# Mutating a minibinder against a Bacteriovoracales NAD(P)H dehydrogenase

The starting design is a 67-residue minibinder that lays two helices against an NAD(P)H dehydrogenase from Bacteriovoracales. All structures and binding effects here are computed estimates, which only experiments could confirm.

Target sequence: MKKGIIIAHPWKESFNHAILQALKEGFTEGQVNFEVIDLHADDFNPVYTAKELSKYKDGVALDPIVFKYQETLKNIDELIIIFPIWWYSVPAILKGFFDKVMLKGFSYEESPSGLKGKLSHIRKTTIITTSEGPTWYIKLFKGNFINGVFKKGILRDIGIKNTKWINFSNIKSSTKEKREKFLKELNV

Starting binder: MTEEELLKEISEHNDELDKIVEKFEEENEASGDDSEASLAEMRARAIPLVMPKHARFIKMIAKKLKQ

Predicted structure:
Amino acid sequence: MKKGIIIAHPWKESFNHAILQALKEGFTEGQVNFEVIDLHADDFNPVYTAKELSKYKDGVALDPIVFKYQETLKNIDELIIIFPIWWYSVPAILKGFFDKVMLKGFSYEESPSGLKGKLSHIRKTTIITTSEGPTWYIKLFKGNFINGVFKKGILRDIGIKNTKWINFSNIKSSTKEKREKFLKELNV
Amino acid sequence: MTEEELLKEISEHNDELDKIVEKFEEENEASGDDSEASLAEMRARAIPLVMPKHARFIKMIAKKLKQ
């Protein structure tokens, strides 16, 4: 059993990074093997260049860090993705991770019946987010992106079919007690 | 009402509404139909339960702040 964690927040002191640290401590104590992809610490460039796009249809990456991320994804059994919900969606750096890493021949292949996902060895994915507004409002009135396009489009097309979403809402106005309880009760 | 008391009331209220929406999502997933039409129908059924509770909460908080 090996778990992969992707985090997309630029501030080490953020609650997103506090979530990461709580998971790492729990996994270390439980002797669970894990690996972390910190997109900002890696200075990952999420923006396609014209040259990169020209190679996309062939499944070819030009940025060598893409191969490192692909190797991590091949060798994990469970995935955890930690990010703040910005504008009701993923941060740009995380979107670029999916744009550049999820290439033909790695995460999917074409078949007569459509796309066949290649990452089904990842048996469970947990999406852990933070938001300014309440979860019910996002789900009912702002498109519910995580349960919609992200889970049912992006993750399902690459073969990830077992996904759980946990959101910590109202982060700006949250109390220390509520944040500590969330971290203590976090079970992935 | 203190700021701490207000934040607690808001937190509990949002937790309650989150649970209502979560229950409808669980029922929709159990149906096996995750089409856009089914999701829109689920939302249409959840909103009439959520919005009156939210409106009453706002009125209750406004009344308490005037005291």

On the binder's first helix, Asn14, Leu17, Asp18 and Val21 gather around the target's Trp136, while Ser11 and Asp15 reach target Lys178 and Glu25 pairs with target Lys139. From the second helix, Arg43, Ile47, Val50, Met51 and His54 cover the target's Trp136, Leu140 and Phe141. Each variant is made from the best design so far, the parent sequence, and compared with it.

## L17I and D18Y

Binder Leu17 rests against target Trp136, while binder Asp18 touches target Thr135 and Trp136 and hydrogen-bonds to the latter's backbone. The binder with L17I and D18Y is predicted to underperform the parent sequence by a wide margin. It cannot be placed reliably on the target. A bulky tyrosine may disrupt the backbone bond, though this pair alone cannot assign blame.

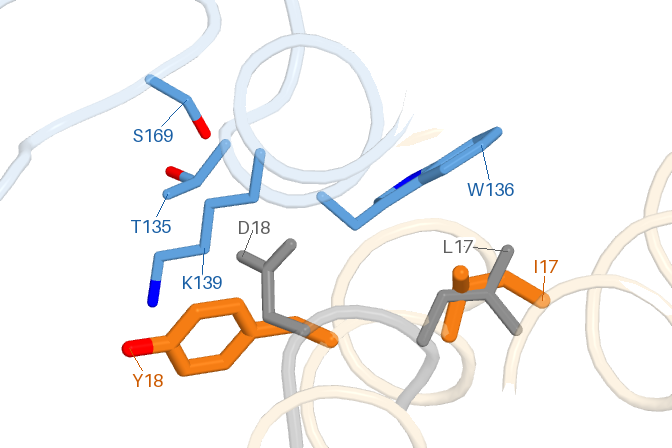
D18Y and L17I near target Thr135, Trp136 and Lys139, with old side chains gray, new ones orange and target residues blue. Each close-up shows one of several predicted models, with close polar atoms joined by dashes; the text follows the consensus of the predictions, so the two can differ.

## D15L and L17G

Binder Asp15 forms a salt bridge with target Lys178, and Leu17 lies against target Trp136. With D15L and L17G in place, predicted binding falls sharply. Leu15 makes no lasting contact and Gly17 only grazes the tryptophan. Lost charge pairing, lost packing and glycine's tendency to loosen helices probably outweigh new hydrogen bonds to target Asn170 and Thr135.

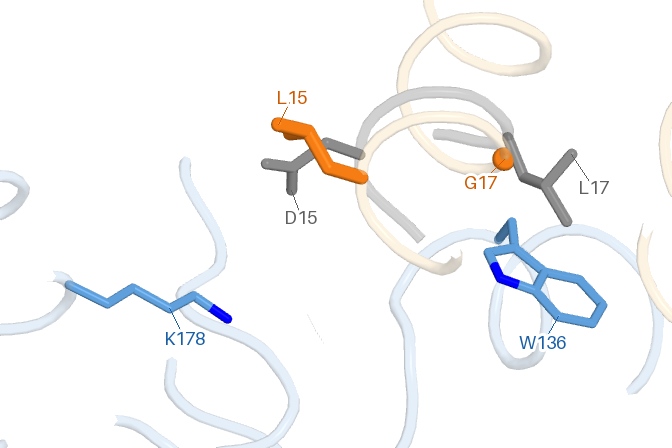
L17G and D15L with target Trp136 and Lys178.

## L7I and L17A

Binder Leu7 brushes target Ser173 and Thr175, while Leu17 helps cover target Trp136. When L7I and L17A are introduced into the parent sequence, modelled binding declines steeply. No dependable binding arrangement emerges. Alanine may be too short to cover the tryptophan ring, although L7I could also contribute.

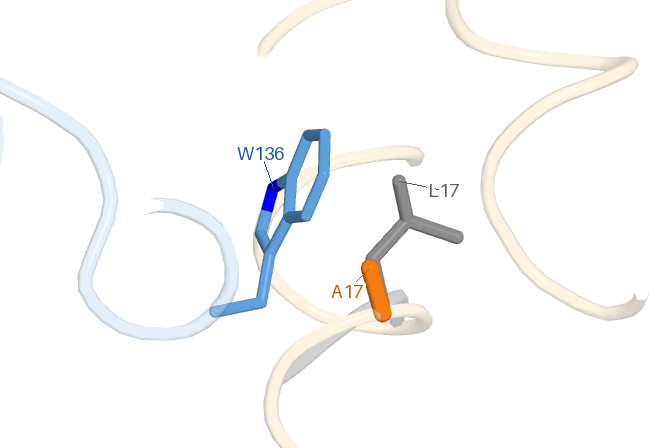
L17A beside target Trp136.

## L39K and V50K

Binder Leu39 skims target Lys152, and Val50 nestles against target Trp136 and Leu140. The binder with L39K and V50K is expected to fall far short of the parent sequence. Its position on the target becomes uncertain. One plausible cause is the cost of burying a charged lysine in a hydrophobic patch.

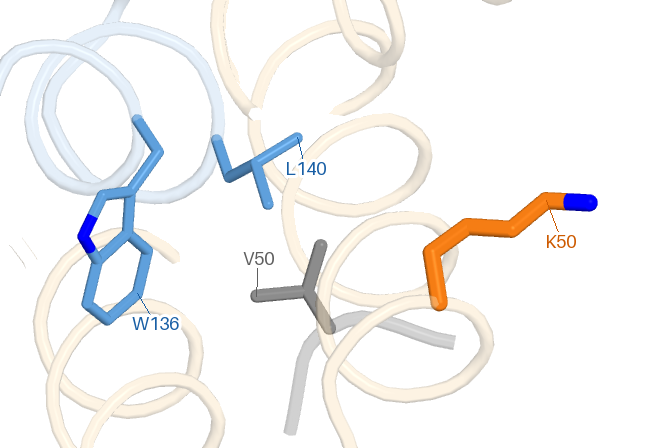
V50K, laid onto the parent's pose, with target Trp136 and Leu140.

## I47F

Binder Ile47 sits against both Leu140 and Phe141 of the target. With I47F in place, computed binding falls. Phe47 keeps the Phe141 contact but loses Leu140, while binder Asp18 gains a hydrogen bond to the backbone of target Thr135. The flat ring apparently fits this spot less well than branched isoleucine.

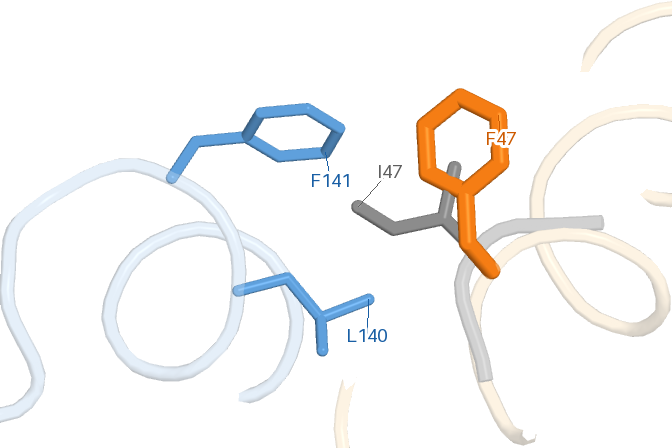
I47F with target Leu140 and Phe141.

## L17K and R43E

Binder Leu17 contacts target Trp136, and Arg43 leans on target Leu140. When L17K and R43E enter the parent sequence, predicted binding declines severely. The complex is too uncertain to read contacts from. Lysine may be a poor cover for the tryptophan, and the shorter glutamate may lose arginine's packing.

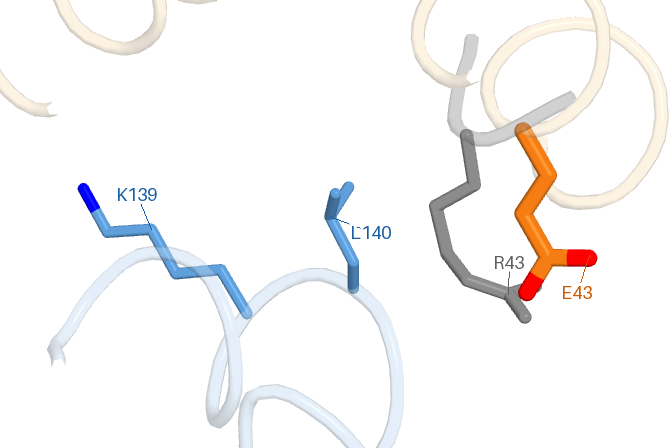
R43E, overlaid on the parent's pose, with target Lys139 and Leu140.

## S11R and I47A

Binder Ser11 hydrogen-bonds to target Lys178, and Ile47 spans target Leu140 and Phe141. The binder with S11R and I47A is predicted to trail far behind the parent sequence. Arg11 loses the hydrogen bond and merely brushes target Ser173 and Thr175, while Ala47 scarcely reaches Phe141. Repulsion from the lysine and thinner hydrophobic packing could both be responsible.

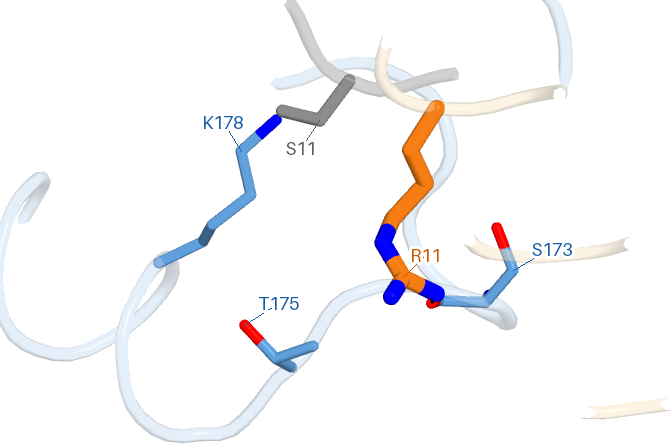
S11R with target Ser173, Thr175 and Lys178.

## L7F and E25K

Binder Leu7 lightly touches target Ser173 and Thr175. Binder Glu25 lies along target Lys139, forms a salt bridge with it and hydrogen-bonds to target Asn144 and Asn147. With L7F and E25K in place, modelled binding falls steeply. No convincing placement remains. Reversing the charge beside Lys139 is a likely cause, but the phenylalanine's effect cannot be separated out.

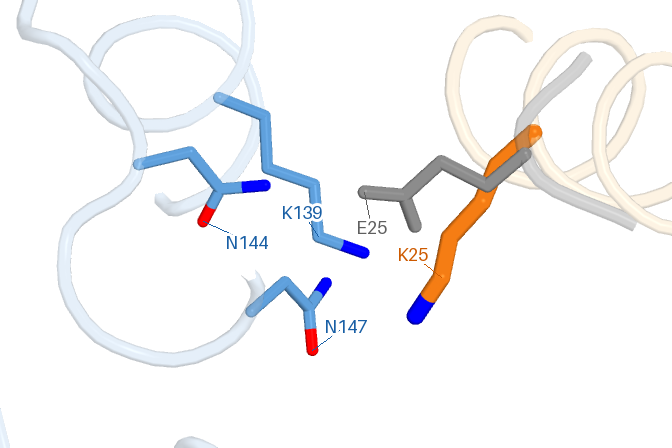
E25K with target Lys139, Asn144 and Asn147.

## S11D

Binder Ser11 offers a neutral hydroxyl to target Lys178. When S11D is introduced, predicted binding improves, and this variant becomes the parent sequence. Asp11 settles against Lys178 in a salt bridge, and binder Leu7 now rests on target Thr175. Meanwhile, binder Asp15 gives up its own bridge to that lysine, and Asp18 loses its packing against target Thr135. The exchange suggests that position 11 is better placed to present a negative charge to Lys178.

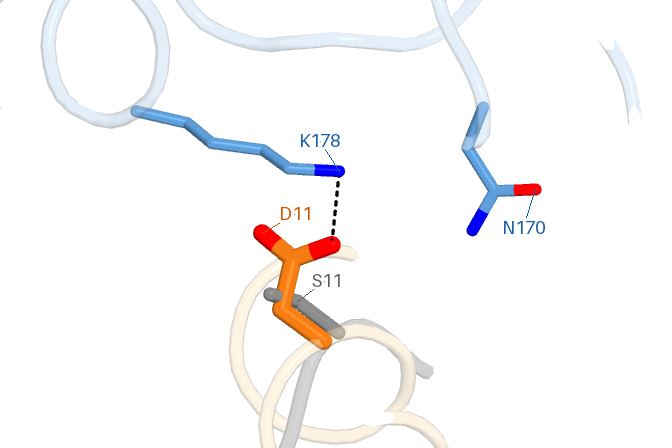
S11D with target Asn170 and Lys178.

## N14E and E29Y

Binder Asn14 fits against target Pro134 and Trp136, hydrogen-bonding to the latter, while Glu29 now only grazes target Lys151. The binder with N14E and E29Y is computed to underperform the parent sequence substantially. Glu14 retains the packing but bonds to target Asn170 instead, and Tyr29 finds no stable partner. Losing the hydrogen bond to Trp136 may be costly, even though binder Ile47 regains contact with target Leu140.

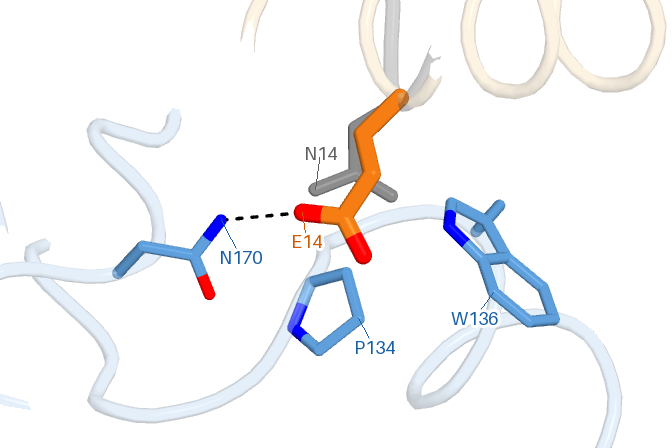
N14E with target Pro134, Trp136 and Asn170.

## I10V and E25T

Binder Ile10 just reaches target Asn170, while Glu25 engages target Lys139, Asn144 and Asn147. With I10V and E25T in place, predicted binding falls. Val10 has no persistent contact, and Thr25 only skims Lys139. The missing salt bridge and hydrogen bonds are the likelier explanation, since threonine is short and uncharged.

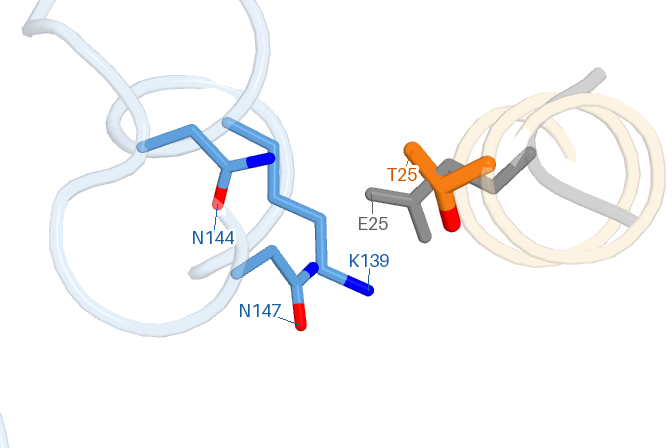
E25T with target Lys139, Asn144 and Asn147.

## R45K

Binder Arg45, on the second helix, has no regular contact with the target. When R45K is introduced, expected binding holds steady, and the mutation is not kept. Lys45 also stays clear of the target, so a swap that preserves charge presumably changes little.

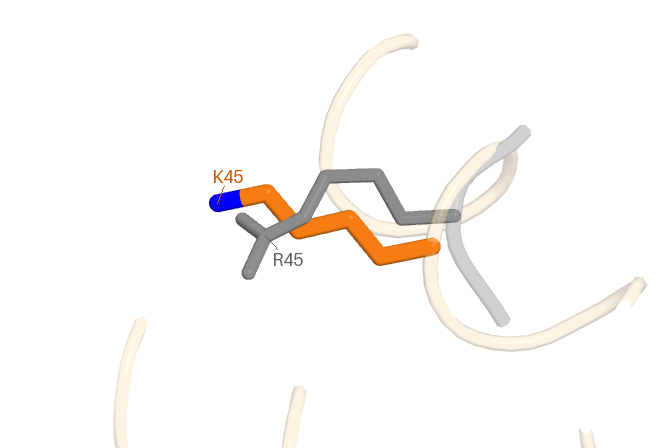
R45K, with no target residue close enough to draw.

## L17I

Binder Leu17, against target Trp136, now changes on its own. The binder with L17I is predicted to roughly match the parent sequence, which keeps its leucine. Ile17 still covers the tryptophan, although binder Val21 loses contact with it. A similarly sized hydrophobic residue seems acceptable here, which points toward D18Y, or the combination, as the trouble in the first variant.

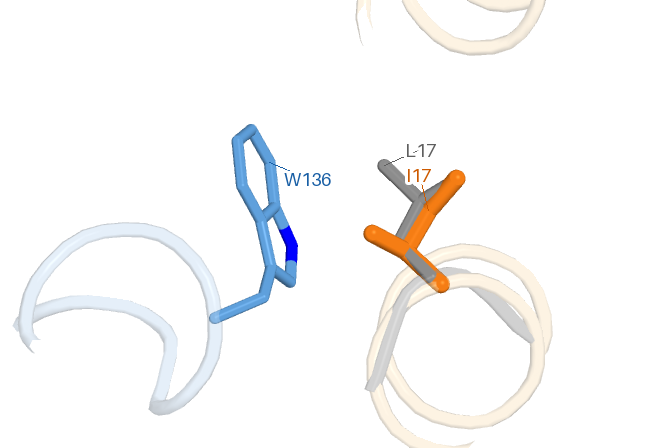
L17I beside target Trp136.

## P48A and K63R

Binder Pro48 and Lys63 lie in the second helix, and neither has a lasting target contact. With P48A and K63R in place, predicted binding rises, and both join the parent sequence.

Neither new residue engages the target, so direct contacts do not explain the gain. Elsewhere, binder Arg43 gains a hydrogen bond to the backbone of target Leu140, Ile47 closes against that leucine, and binder Asp34 loses its packing with target Lys152. Replacing a helix-distorting proline may let the helix sit better, but neither mutation is tested alone.

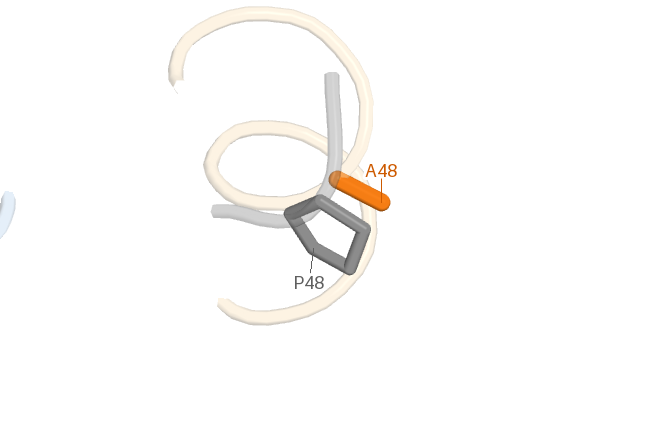
P48A, with no target residue near enough to show.

## I10T

Binder Ile10 makes only glancing contact with target Asn170. When I10T is introduced, modelled binding holds about steady, and the parent sequence is retained. Thr10 has no consistent target partner, suggesting that this position contributes little to the interface.

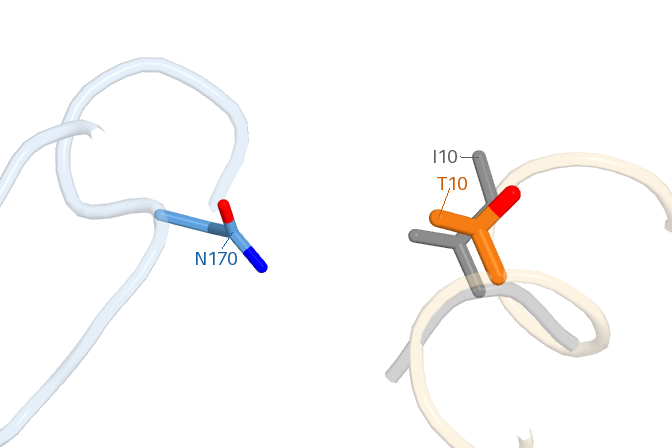
I10T with target Asn170.

## The design with S11D, P48A and K63R

The best design overall carries S11D, P48A and K63R. It is predicted to bind better than the starting design, and its interface is modelled with confidence.

Final binder: MTEEELLKEIDEHNDELDKIVEKFEEENEASGDDSEASLAEMRARAIALVMPKHARFIKMIARKLKQ

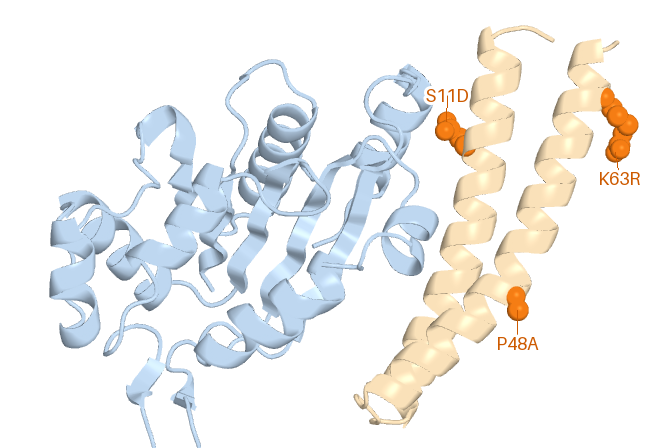
The final complex, with the target pale blue, the binder pale orange and the side chains of S11D, P48A and K63R as orange spheres.

## What this target wants from a binder

The predictions favor a fitted hydrophobic cover over the target's Trp136, Leu140 and Phe141. On the binder, that means leucine or isoleucine at 17, isoleucine at 47 and valine at 50, supported by Val21, Arg43, Met51 and His54. Around that patch, they favor acidic residues at binder positions 11 and 25, facing target Lys178 and Lys139, and keeping binder Asn14 and Asp18 to hydrogen-bond with target Trp136. Alanine at 48 together with arginine at 63 also appears helpful, perhaps through helix shape, while positions 10 and 45 tolerate modest changes.

The predictions disfavor phenylalanine at 47. Less certainly, because these mutations come in pairs, they argue against tiny or charged side chains in the hydrophobic cover at 17, 47 and 50, positive charges facing the target's lysines, and replacing the binder's polar contacts at 14, 18 and 25.